# Substitutions in a minibinder against a YlxR domain-containing protein

Target, a YlxR domain-containing protein from Bacillota: MKVRKVPLRKCVGCQESFPKADLLRVVLTPEGHIELDMRGKMNGRGAYLCRQLSCLQTARKRKSLERALKTSIPDDVYEKLEESMPREAGSVAKPDV

Starting minibinder, 92 residues: SREERELRAAKRTITRMMRQRLSPEATVRLVRRILRGVRHPGIRRLLRALLRAAQRAAREPGSEAADEALINAHYAAFHATRDVIRLKYDGQ

This is the structural model for those sequences.
Amino acid sequence: MKVRKVPLRKCVGCQESFPKADLLRVVLTPEGHIELDMRGKMNGRGAYLCRQLSCLQTARKRKSLERALKTSIPDDVYEKLEESMPREAGSVAKPDV
Amino acid sequence: SREERELRAAKRTITRMMRQRLSPEATVRLVRRILRGVRHPGIRRLLRALLRAAQRAAREPGSEAADEALINAHYAAFHATRDVIRLKYDGQ
Repeated sequence: MKVRKVPLRKCVGCQESFPKADLLRVVLTPEGHIELDMRGKMNGRGAYLCRQLSCLQTARKRKSLERALKTSIPDDVYEKLEESMPREAGSVAKPDV
Repeated sequence: SREERELRAAKRTITRMMRQRLSPEATVRLVRRILRGVRHPGIRRLLRALLRAAQRAAREPGSEAADEALINAHYAAFHATRDVIRLKYDGQ
């Protein structure tokens, strides 16, 4: 069969594009809360990340979420986001490199 | 080098599988093909994990847990392969 086109979004951590349905959306809500939007239904400004903790950590280091959401993000909010990231089945931080 | 060519080809195939959302059965066939060419032990370990996740998803159609495990295994294989390429070969 032919190649299916699916909507892609760019991960602000690794800058690669993947299907929107397979990325995690981080949202600045109208109430001013920063949350993971698991179903993509939350109102607010959003940015996308791979389902990899390392992408959140890279985005934190480079301030990519702050730029995309146009807000400052305190360390305790980053810590909550990191705890809320899905656990990766069989994943390790890096292979033998 | 041979390793660089193998890893870049693997990364292209993993990326295509992810962006096109190929079926679990197609993923099994493509990952087996990648495994014939890739020698890096760490990348092979992640590719075998991806193969197992795809086989599970093929056996358990409609399972959200199997589908999520497969997506996560794709991300792990992609990022590890990209990281090896960047650390060993990029910047030349």

The site on the target combined a largely nonpolar patch (C14, F18, P19 and C50) with two acidic residues, E16 and D22, and the polar pair R51 and Q52. The binder met it with M18 and R19 from helix 1, R21 from the following loop, and E68, I71, Y75, F78, H79 and R82 along one face of helix 4.

All structures and outcomes here were computed, and none was checked by experiment. Each variant was built on the best design so far, called the reference, and compared with it.

## 1. R19H

Binder R19, in helix 1, formed a salt bridge with target E16 and a hydrogen bond to the backbone of target S17. According to the prediction, R19H made the binder far worse at holding the target. The histidine kept the hydrogen bond and touched target L8, but the salt bridge disappeared, as did a hydrogen bond from binder Y75 to the backbone of target D22. A short, mostly neutral side chain probably could not replace arginine beside the acid.

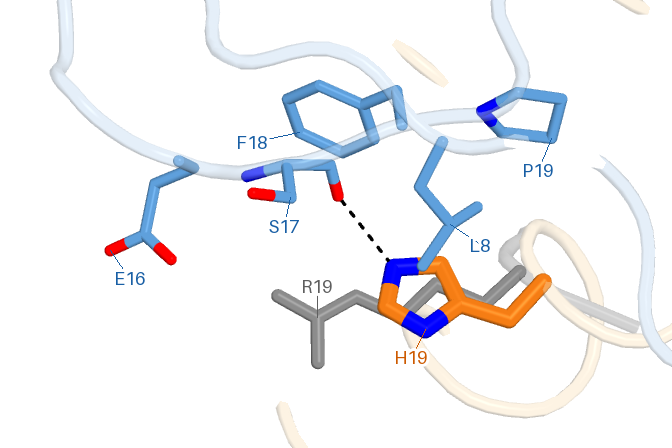
R19H near target L8, E16 and S17, with the old side chain in gray, the new one in orange and target residues in blue. Dashes in these pictures mark polar contacts in a single prediction; some don't hold up in repeat predictions, and the text doesn't count them.

## 2. Y75W

Binder Y75, in helix 4, lay against target F18, D22, C50, R51 and Q52 and hydrogen-bonded to the D22 backbone. Y75W was likely a setback, as modelled. Tryptophan kept those neighbors and added target L23, but lost the hydrogen bond. Its larger ring may have fitted the patch less comfortably.

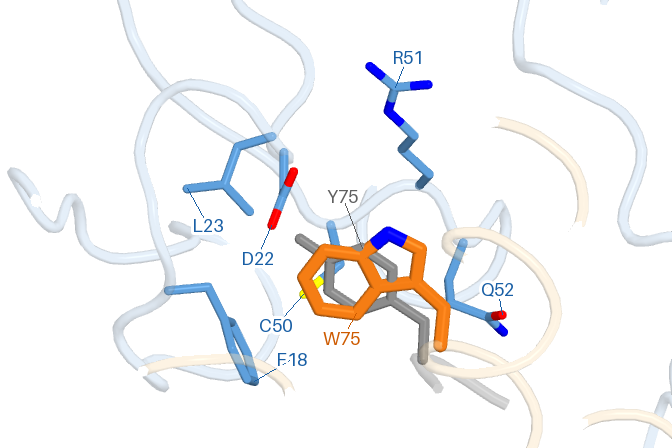
Y75W among target F18, D22, L23, C50, R51 and Q52.

## 3. R21F

From its loop, binder R21 rested on target P19 and formed a salt bridge with target D22. With R21F in place, the binder was expected to bind far worse. No reliable bound arrangement emerged. Phenylalanine cannot pair with a carboxylate, so losing the charge was a plausible cause.

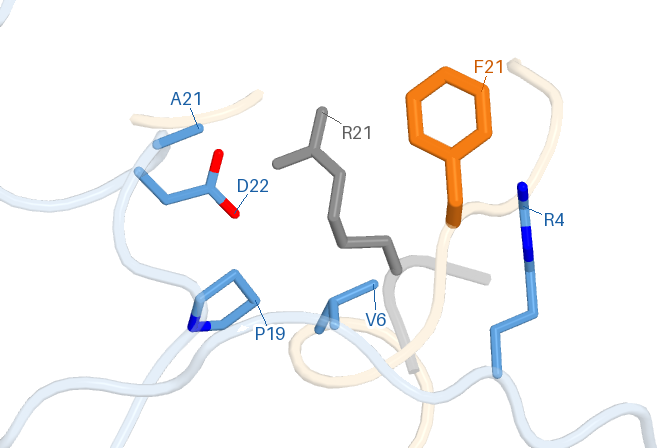
R21F near target V6, P19 and D22.

## 4. H40K/E68I/Y75D/A80L

In binder helix 4, E68 paired with target R51 and Y75 covered the patch around target F18. Neither A80, in the same helix, nor loop residue H40 had a steady partner. The prediction was that this variant would hold the target less well.

Binder I68 lost the salt bridge, and D75 traded the ring's packing for a hydrogen bond to the backbone of target R51. Binder L80 met target P95, K40 grazed target V97, and H79 gained target C50 and C55. The losses perhaps outweighed these gains, although no substitution could be blamed individually.

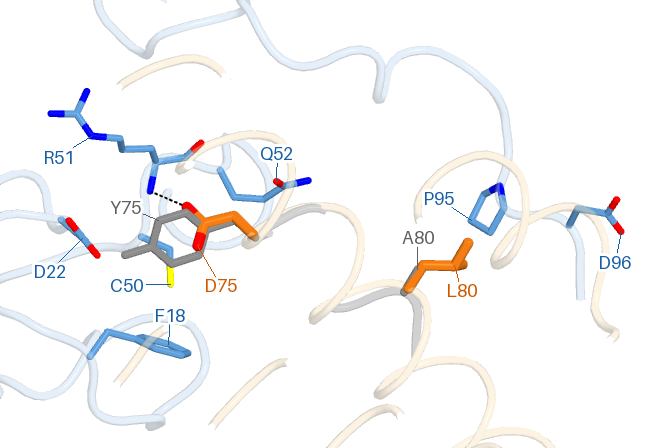
Y75D and A80L with target F18, D22, R51 and P95.

## 5. I43Y

Binder I43, in helix 3, made no lasting contact with the target. I43Y was predicted to be a large setback. The tyrosine found no partner either, so the contacts did not explain the result. A bulkier side chain might have disturbed the binder's own fold.

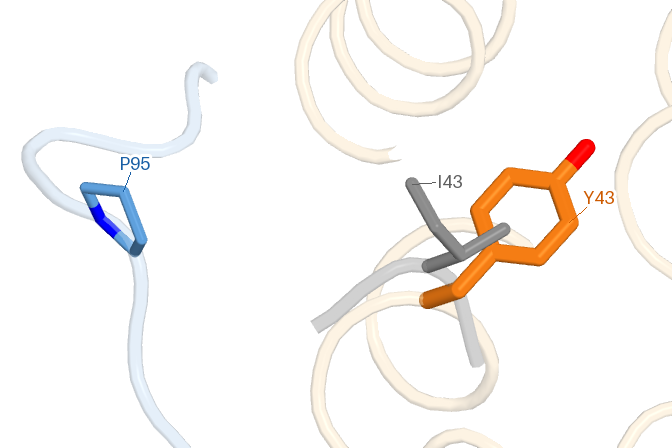
I43Y with target P95.

## 6. R82H

Binder R82, in helix 4, formed a salt bridge with target E16 and a hydrogen bond to the backbone of target C14. Given R82H, the binder was expected to bind better, and this variant became the reference.

The histidine only brushed target C14, and the binder shifted on the target. Binder H79 gained target C50, and Y75 exchanged its hydrogen bond to the backbone of target D22 for one to the side chain. Binder E68 lost target R51, and I71 lost target D22. Any benefit may have come from the repositioning, since position 82 itself did less.

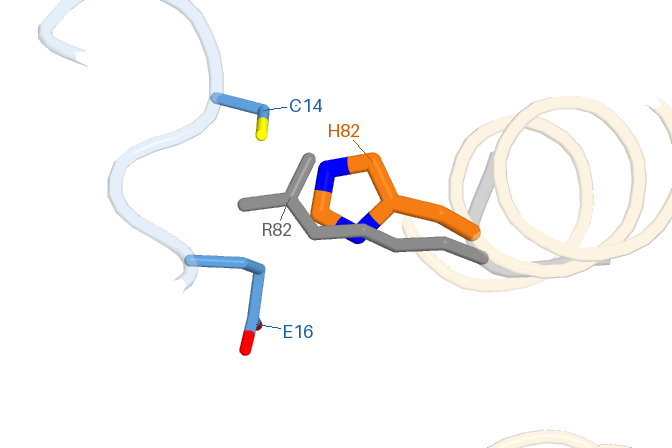
R82H beside target C14 and E16.

## 7. L22A/R45H/L46I/F78L

Binder L22 (loop) and R45 (helix 3) had no regular partners, while L46 (helix 3) touched target V92 and F78 (helix 4) lay on target E16 and F18. By the prediction, these substitutions left the binder much worse at holding the target. Its placement was too uncertain to assign contacts. Removing the ring beside target F18 was one possible cause, but F78L was never tried alone.

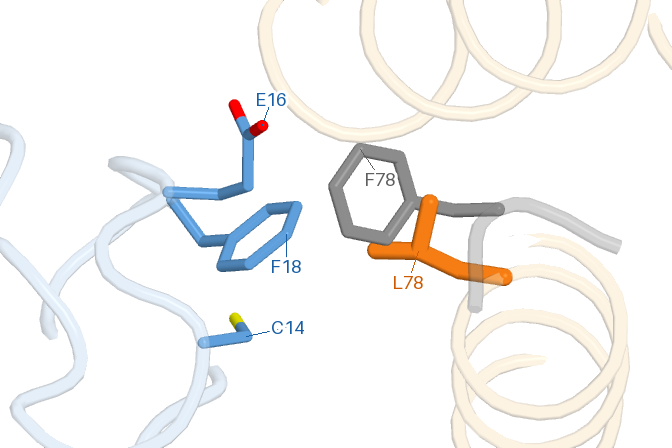
F78L near target C14, E16 and F18.

## 8. Y75F

In the reference, binder Y75 touched target F18, D22 and C50 and hydrogen-bonded to D22. Y75F was a likely improvement in the model and was carried forward alongside R82H.

The binder shifted again. F75 kept those neighbors and added target L23 and R51, while binder E68 regained its salt bridge with target R51 and I71 returned to target D22. Without a hydroxyl needing a polar partner, the ring could probably settle more closely into the patch.

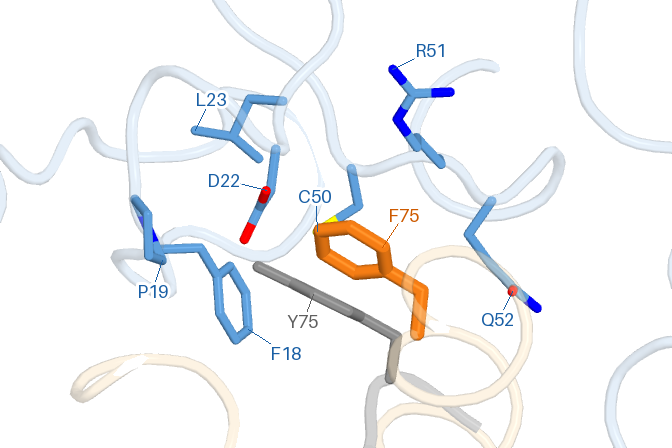
Y75F among target F18, D22, L23, C50 and R51.

## 9. R21Y/N72W/F75E/V84M

Binder R21 touched target V6 and P19 and paired with D22. In binder helix 4, N72 touched target P86, F75 filled the nonpolar patch, and V84 had no steady contact. With all four replaced, binding was predicted to be far worse. The complex could not be modelled with confidence. Losing both the arginine's charge and the central ring seemed a sufficient reason, though the effects were not separated.

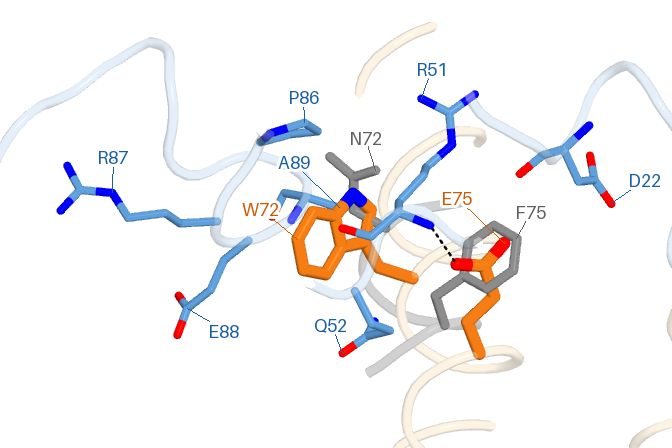
F75E and N72W with target D22, R51, Q52 and P86.

## 10. D83R

Binder D83, in helix 4, only skimmed target A93. According to the prediction, D83R made the binder no better or worse at holding the target, and the reference stood. Arginine skimmed the same residue, and binder L46 picked up target G90. Charge apparently mattered little at this edge of the interface.

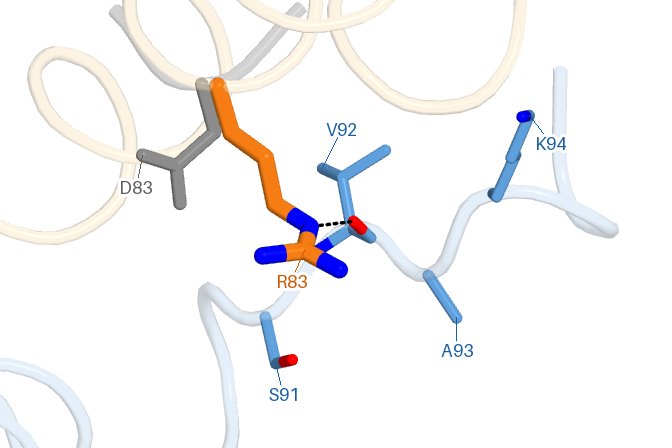
D83R near target S91, V92, A93 and K94.

## 11. F75E

Binder F75 sat against target F18, D22, L23, C50 and R51. On its own, F75E was computed to be a severe setback, with no dependable placement of the binder. Glutamate would put a charge against nonpolar side chains and close to target D22, probably incurring both desolvation and repulsion. This substitution could have been enough to account for variant 9.

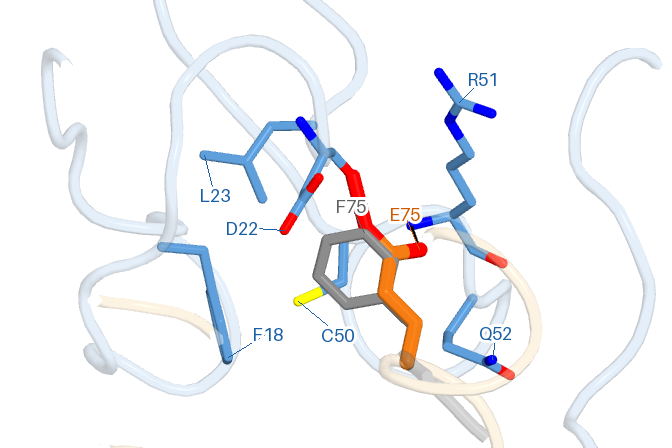
F75E with target F18, D22, L23 and C50.

## 12. E6Q

Binder E6, in helix 1, had no steady contact with the target. With E6Q, the binder was expected to bind about equally well, so the substitution was not kept. Glutamine also found no partner, although binder L46 again reached target G90. The position seemed too remote for its charge to matter.

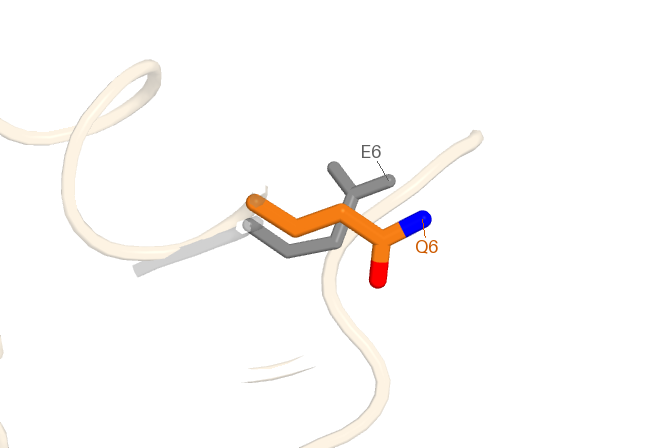
E6Q, with no target residue close enough to be drawn.

## 13. M18F/F75L/F78L/D83L

Binder M18, F75 and F78 all leaned on target F18, among other neighbors, while D83 grazed target A93. The prediction showed a much weaker hold on the target after these substitutions. No trustworthy bound structure was obtained. Reshaping three side chains around one target ring may have spoiled their joint fit, even though all three stayed hydrophobic.

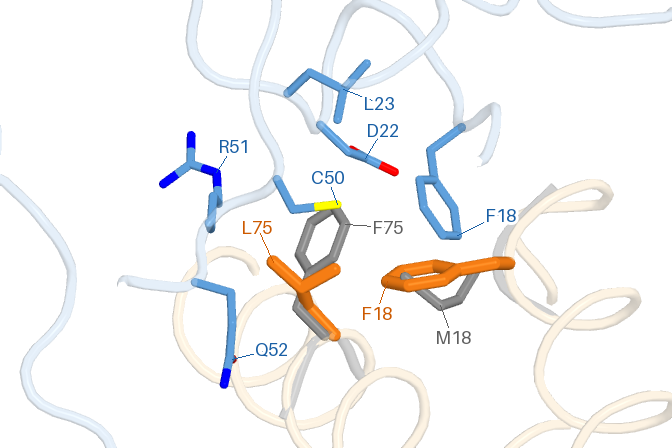
F75L and M18F laid onto the earlier design's pose, with target F18, D22, L23 and C50.

## 14. H40Y/A49R/H82R/D83R

Binder H40 (loop) and A49 (helix 3) had no steady partners, while H82 and D83 lightly touched target E16 and A93, respectively. The combination was likely an improvement, as computed, and became the reference.

The restored R82 recovered its salt bridge with target E16 and its hydrogen bond to the backbone of target C14. Binder R49 brushed target A89, and Y40 and R83 made no lasting contact. Arginine at 82 may have suited the binder better once F75 was present. However, removing it had helped in variant 6, and its return was not tested alone, so the credit belonged to the set.

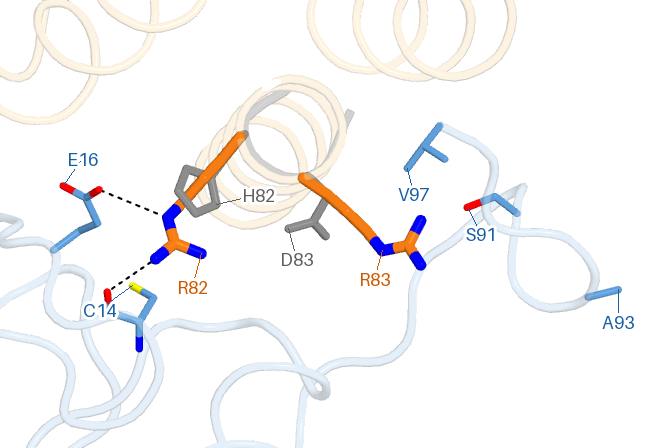
H82R and D83R with target C14, E16 and A93.

## 15. G42A

Binder G42, in helix 3, had no regular target contact. With G42A made, predicted binding was about the same, and the reference was retained. Alanine made no contact either. It generally favors helices more than glycine does, but no benefit showed here.

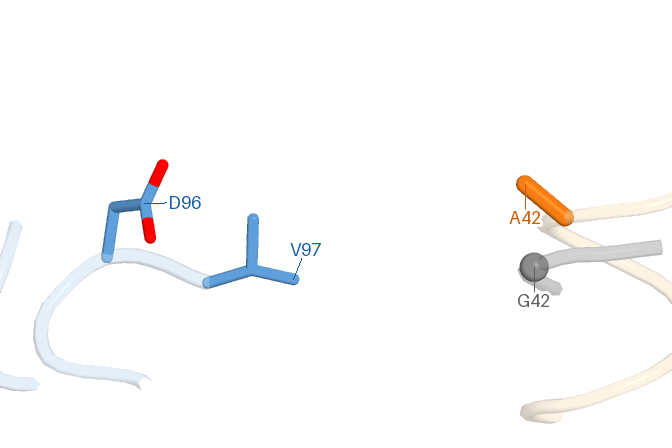
G42A with target D96 and V97.

## 16. R45E

Binder R45, also in helix 3, lacked a steady partner on the target. By the prediction, R45E neither strengthened nor weakened the binder's hold, and it was not adopted. Glutamate likewise stayed unengaged, which probably explained why the charge reversal was tolerated.

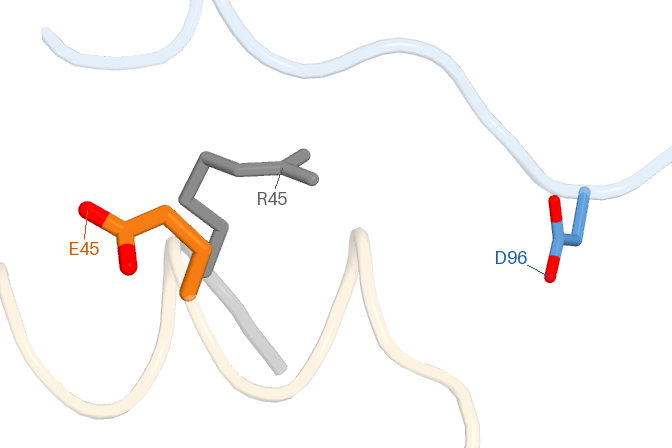
R45E with target D96.

## The final design and what the target favored

The best design overall was variant 14: SREERELRAAKRTITRMMRQRLSPEATVRLVRRILRGVRYPGIRRLLRRLLRAAQRAAREPGSEAADEALINAHFAAFHATRRVIRLKYDGQ

It differed from the start by H40Y/A49R/Y75F/D83R, position 82 having returned to arginine. It was predicted to be far better than the starting design, with a confidently modelled interface.

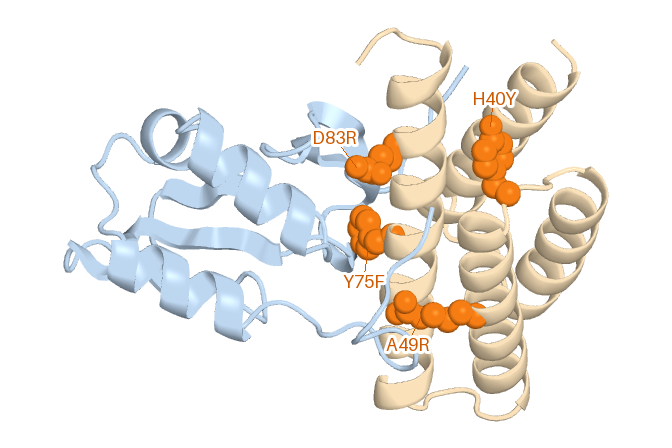
The whole final complex, with the target in pale blue, the binder in pale orange and side chains that differ from the start as orange spheres.

The predictions favored a hydrophobic center around target F18, built from binder M18, F75 and F78. Phenylalanine did best at position 75, where it also reached target L23 and C50. Tryptophan fared worse than tyrosine, and every variant with an acid there lost ground. Leucine at 75 or 78 appeared only in unfavorable combinations, a weaker argument for keeping both rings. Binder I71, N72 and H79 extended the packing along helix 4, though none was varied alone.

Around that center, the predictions favored long, positively charged side chains facing the target's acids. Binder R21 paired with target D22, while binder K11, R19 and R82 paired with target E16 in the final model. The case for arginine was strongest at 19 and 21 and mixed at 82. Binder positions 6, 42, 45 and 83 tolerated the single substitutions tried. The changes to avoid, as modelled, were removing the charge at 19 or 21, placing an acid or an oversized ring at 75, and putting tyrosine at 43, even though that position had no steady contact with the target.